Interviewer: The target is the 6-Cys domain of Plasmodium falciparum sporozoite surface protein P36: FIKGCDYGNNKGKHQFLTNTLKQEENFLCEINANPGEVVGMNCINFEEYTTTTTINNKKKKHQNKNNKNNFDVIQLRPPHCFSNVSISMSFLRVVTMNVNNLLPEAKYYPEVYSFPKDKKFQKYSTISYLWIPENVPHDILFYCHCNFPQGKGIGLFNINKTVES

The starting minibinder has 72 residues: MTDEESQELIEELPELLKLALAFQAANGMDPDQDLDEEDVARFIAQQPDKERAARRIAEYNEAMKRYFRHIQ

Where does it sit?

Designer: Its first helix lies across target strands bearing L141, Y143 and I154. The following loop and the other two helices gather around a target loop containing M89, F91 and L92. All structures and outcomes here are computed predictions, not observations.

Interviewer: How does M64->A fare?

Designer: Binder M64, in helix 3, rests against target I87 and M89. The candidate ranks worse. Alanine keeps only the M89 contact, so it is probably too short to cover this nonpolar patch.

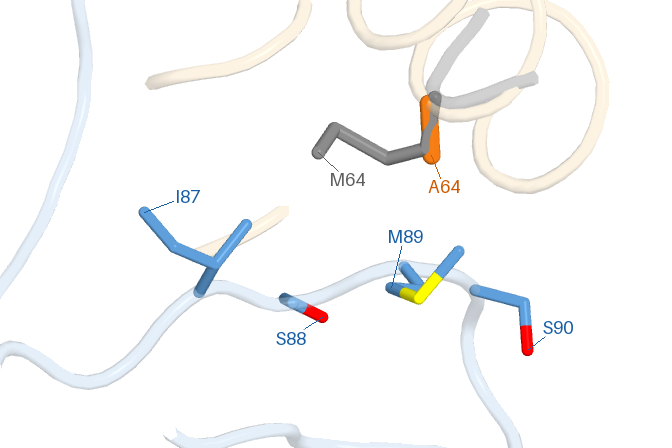
M64->A beside target I87 and M89, with the old side chain gray, the new one orange and target residues blue. Here and below, any dashes link polar atoms that lie close in one sampled model; a bond that most other predictions lack is treated as absent in the text.

Interviewer: What about D30->Q?

Designer: D30, in the binder's loop, forms a salt bridge with target K152. The change is predicted to weaken binding. Glutamine still touches the lysine, but that contact apparently does not make up for the lost charge pair.

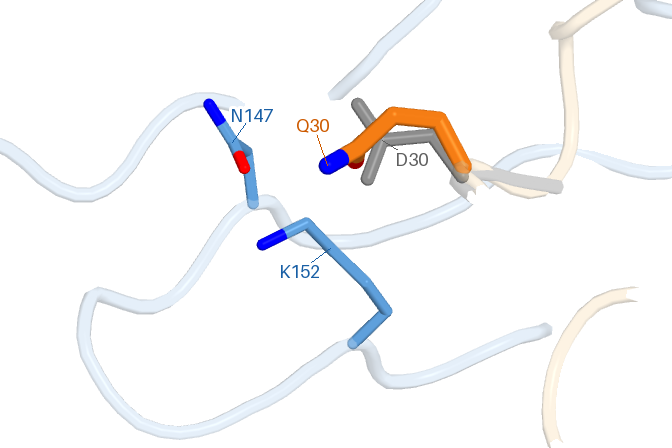
D30->Q near target N147 and K152.

Interviewer: And L19->E, A26->E, A41->Q and N61->D together?

Designer: Binder L19 and A41 have no steady target contact, A26 grazes target E24, and N61 touches target S90 and hydrogen-bonds to the F91 backbone. The candidate ranks about level. D61 preserves both interactions from helix 3, and the other new residues have no lasting partner.

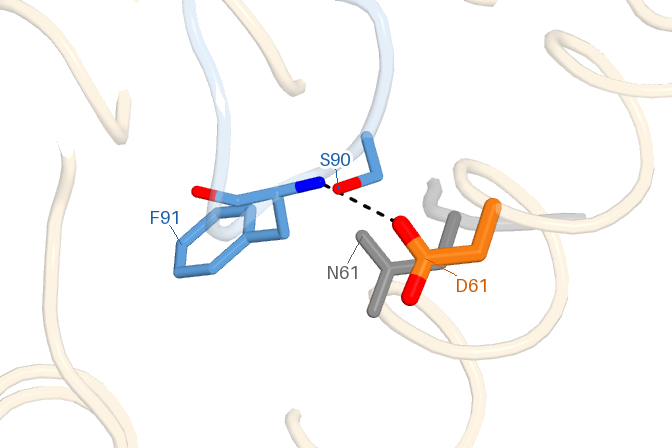
N61->D with target S90 and F91.

Interviewer: What does D34->N do?

Designer: Binder loop residue D34 hydrogen-bonds to the backbone of target V94. The predicted effect is neutral. Asparagine keeps that bond and touches target R93, suggesting the charge is dispensable.

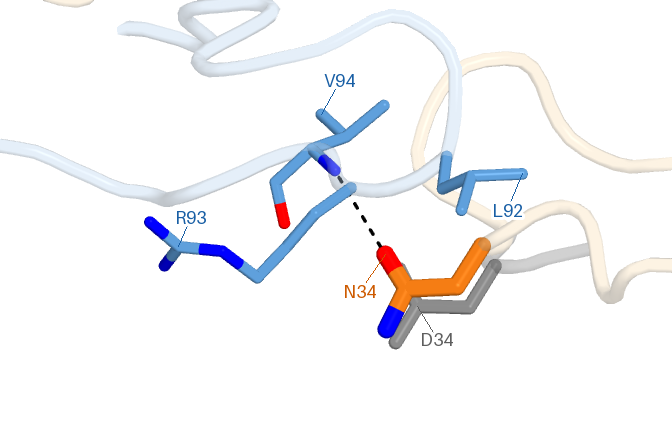
D34->N beside target R93 and V94.

Interviewer: How about A20->R?

Designer: Binder A20, in helix 1, lies against target F91. This candidate ranks far better and becomes the parent sequence. Arginine retains the F91 contact and hydrogen-bonds to target S88 and Y143. Its long stem probably covers the aromatic ring while its tip reaches hydroxyls that alanine cannot.

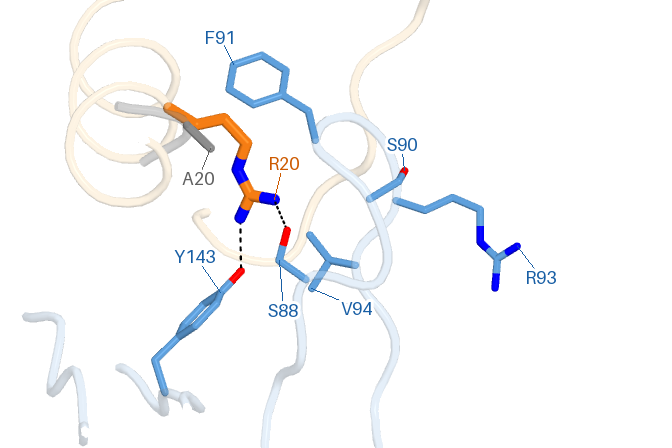
A20->R among target S88, F91 and Y143.

Interviewer: With R20 in place, what does I10->M do?

Designer: Binder I10, in helix 1, has no steady target partner here. The ranking hardly moves. Methionine only brushes target D139, likely too lightly to matter.

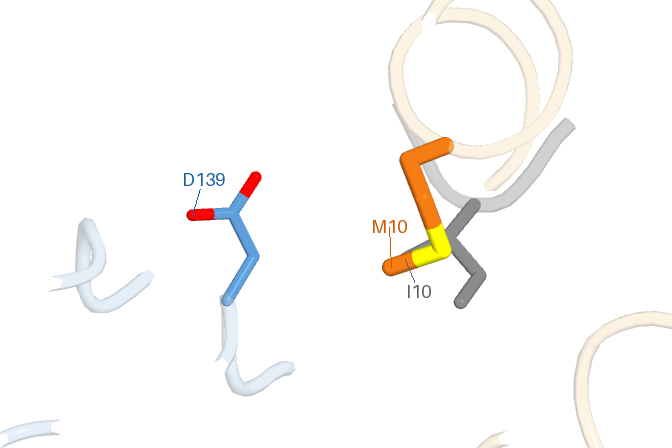
I10->M near target D139.

Interviewer: And Q7->R?

Designer: Binder Q7, a helical turn earlier, hydrogen-bonds to target D139. Predicted binding stays about the same. Arginine loses that bond, though new ones from helix 3 to target H138 and the D139 backbone may compensate.

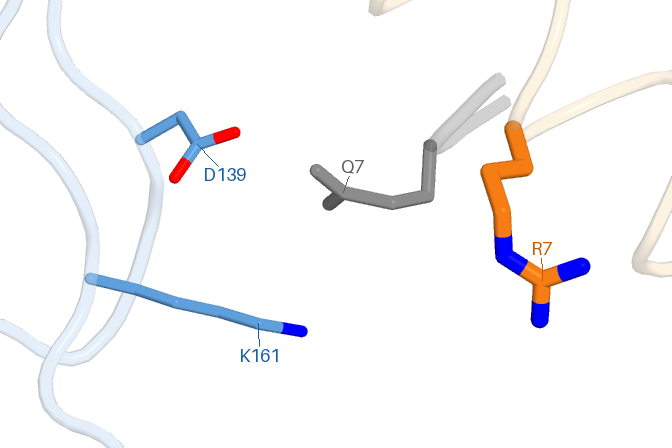
Q7->R near target D139 and K161.

Interviewer: What happens with M64->W?

Designer: In this parent sequence, binder M64 touches target M89. The candidate ranks about the same. Tryptophan spreads over target I87, S88 and M89 and adds hydrogen bonds to their stretch of backbone, but binder L16 and V40 lose contact with target F91. The gains and losses may cancel.

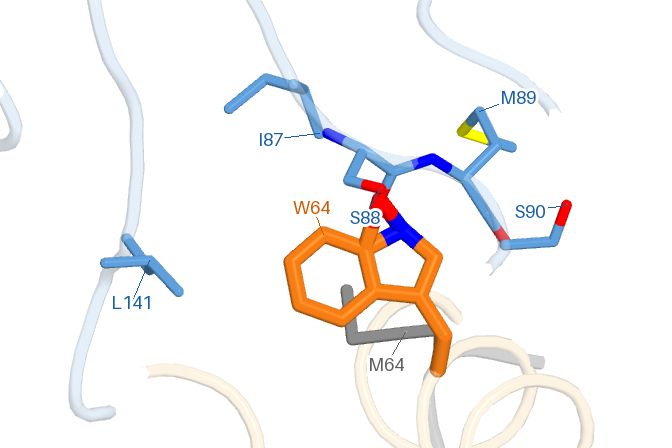
M64->W beside target I87, S88 and M89.

Interviewer: What about combining S6->I, Q7->R, L13->A and D30->E?

Designer: Binder S6 has no steady partner, Q7 bonds to target D139, L13 grazes target L141, and D30 pairs with target K152. The predicted effect is slightly positive, and all four enter the parent sequence. Binder E30 keeps the salt bridge, I6 and A13 alter little, and R7 approaches the like charge of target K161. Binder Y67 gains a bond to the target D139 backbone, but the contacts offer no clear explanation, and no single change can be credited.

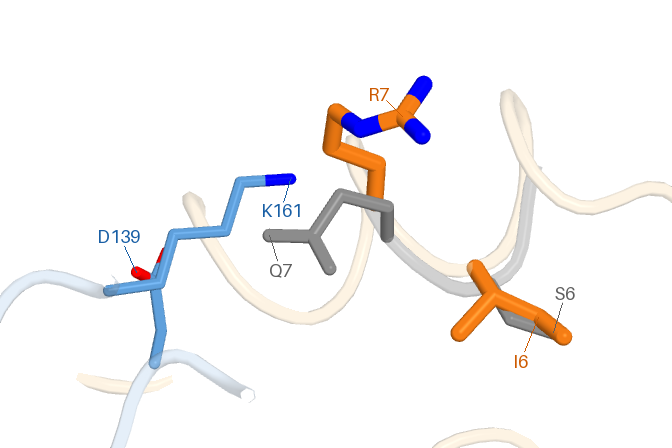
Q7->R and S6->I with target D139 and K161.

Interviewer: How do K18->N, E30->Q, D32->Q and L35->W fare together?

Designer: Binder K18 touches target L28 and L156 and pairs with the target's own E30. In the binder's loop, E30 pairs with target K152, D32 skims the surface around target H145, and L35 touches target F91 and bonds backbone to backbone with L92. The set is predicted to diminish binding. W35 keeps leucine's contacts and Q32 remains peripheral, but both salt bridges disappear, as does the bond from binder R20 to target S88. Any of these losses could contribute.

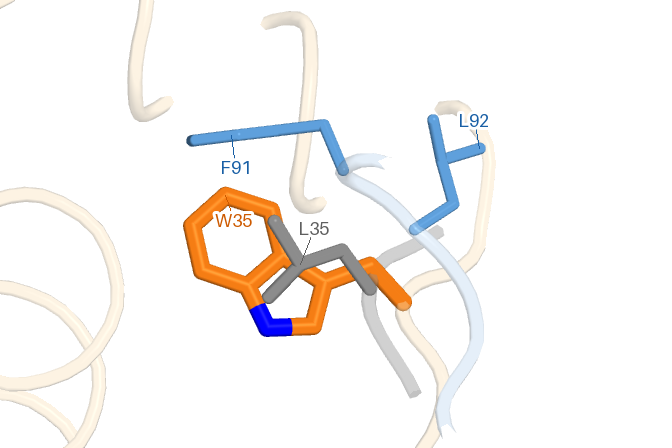
L35->W against target F91 and L92.

Interviewer: And L35->Y alone?

Designer: Again, binder L35 starts against target F91, its backbone bonded to target L92. The candidate ranks far worse. Tyrosine keeps the bond but leaves F91, and binder L17 loses target L141 and Y143. The ring probably fits poorly in leucine's space, disturbing how helix 1 sits.

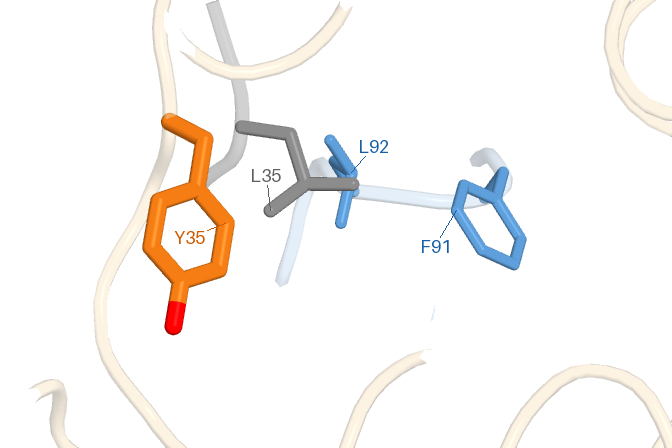
L35->Y with target F91 and L92.

Interviewer: What does R66->E do?

Designer: Binder R66, in helix 3, makes no lasting target contact. The predicted effect is negligible. Glutamate makes none either, which likely explains why reversing the charge is tolerated.

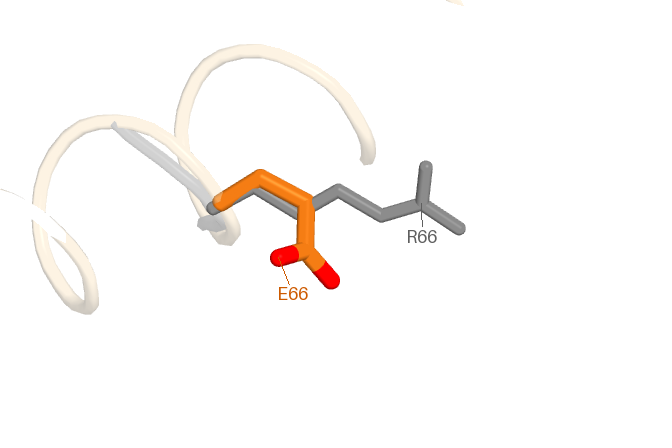
R66->E, with no target residue close enough to draw.

Interviewer: How about Y60->F?

Designer: Binder Y60, also in helix 3, hydrogen-bonds to target S88 and rests on S90 and F91. The candidate ranks roughly level with the parent sequence. Phenylalanine touches all three without the bond, suggesting the ring matters more than its hydroxyl.

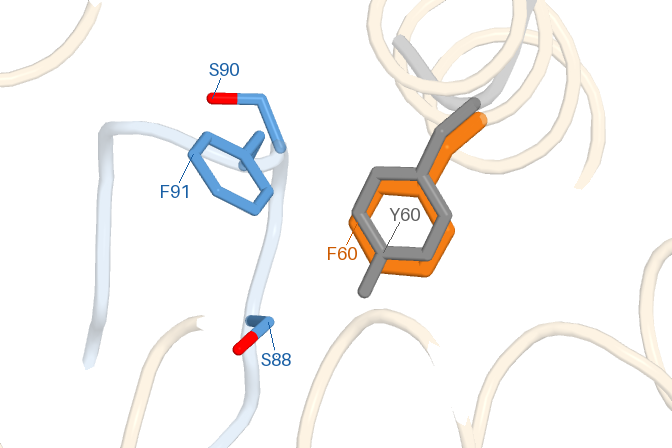
Y60->F beside target S88, S90 and F91.

Interviewer: And E30->L in the binder?

Designer: That glutamate forms the salt bridge with target K152. Predicted binding is essentially unchanged. Leucine lies against the lysine instead, so charge is not essential here. Nonpolar contact with the lysine's stem may compensate better than glutamine does, although those candidates have different parent sequences.

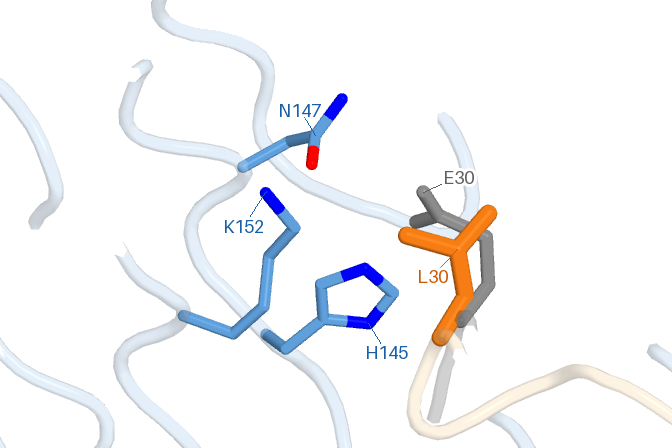
E30->L near target H145, N147 and K152.

Interviewer: What happens with L21->F?

Designer: Binder L21, in helix 1, contacts target Y143 and I154. The change is predicted to strengthen binding and joins the parent sequence. Phenylalanine keeps both contacts and reaches target L28. It probably fills this hydrophobic surface more fully, even though binder L17 and K18 give up some contacts.

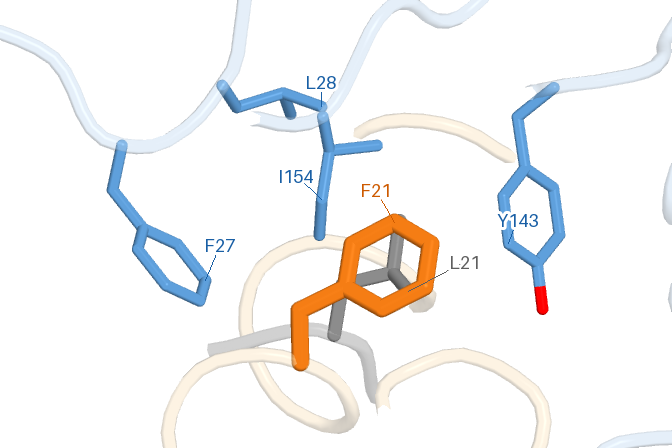
L21->F among target L28, Y143 and I154.

Interviewer: What about I57->W?

Designer: Binder I57, in helix 3, sits against target F91. This candidate probably ranks worse. Tryptophan still touches F91, but binder L16, Y60 and M64 lose contacts along that target loop, so the extra bulk may crowd it.

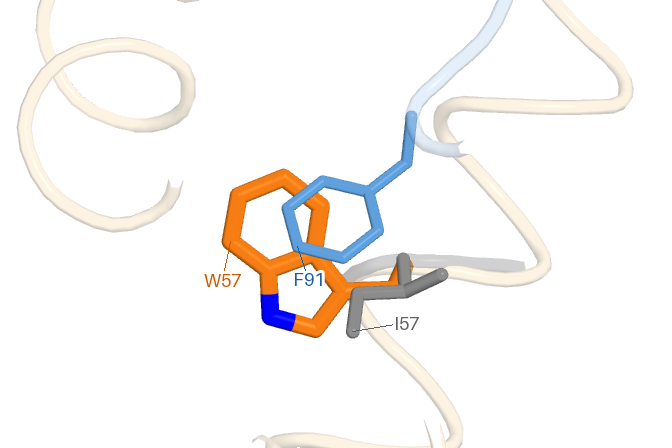
I57->W beside target F91.

Interviewer: And I10->Y, A13->M, R20->H and E30->Y together?

Designer: Binder I10 now touches target D139 and L141, A13 grazes that leucine, and binder E30 pairs with target K152. Binder R20 bonds to target S88, Y143 and the F91 backbone. The predicted effect is strongly negative. Y10, M13 and Y30 all find contacts, but the salt bridge goes, and H20 touches target F91 without any of arginine's hydrogen bonds. Losing that network is a plausible cause, though this candidate does not isolate it.

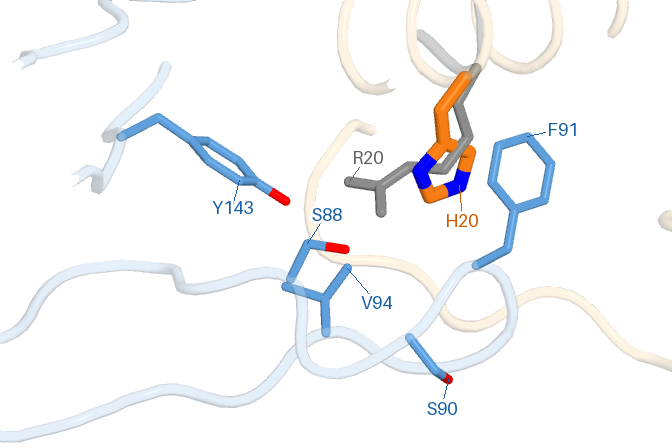
R20->H among target S88, F91 and Y143.

Interviewer: Which sequence ranks best overall?

Designer: The one carrying S6->I, Q7->R, L13->A, A20->R, L21->F and D30->E. It ranks far better than the start, with a confidently predicted interface: MTDEEIRELIEEAPELLKLRFAFQAANGMEPDQDLDEEDVARFIAQQPDKERAARRIAEYNEAMKRYFRHIQ

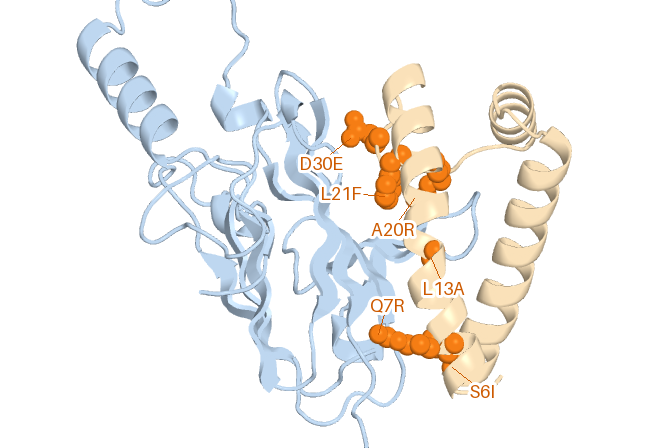
The final complex, with the target pale blue, the binder pale orange and side chains that differ from the start as orange spheres.

Interviewer: What does this target want from a binder?

Designer: The predictions favor a close fit around target F91, supplied by binder L16, R20, L35, V40, F43, I57 and an aromatic ring at 60. Arginine at 20 stands out, linking that target loop to target S88 and Y143. On the neighboring hydrophobic strands, phenylalanine is favored over leucine at binder position 21.

Binder positions 34 and 61 hydrogen-bond to the target backbone with either aspartate or asparagine. Position 30 suits an acid facing target K152, with leucine tolerated, and position 64 prefers a sizable nonpolar side chain. The predictions argue against alanine at 64, glutamine at 30, probably tryptophan at 57, and especially tyrosine at 35.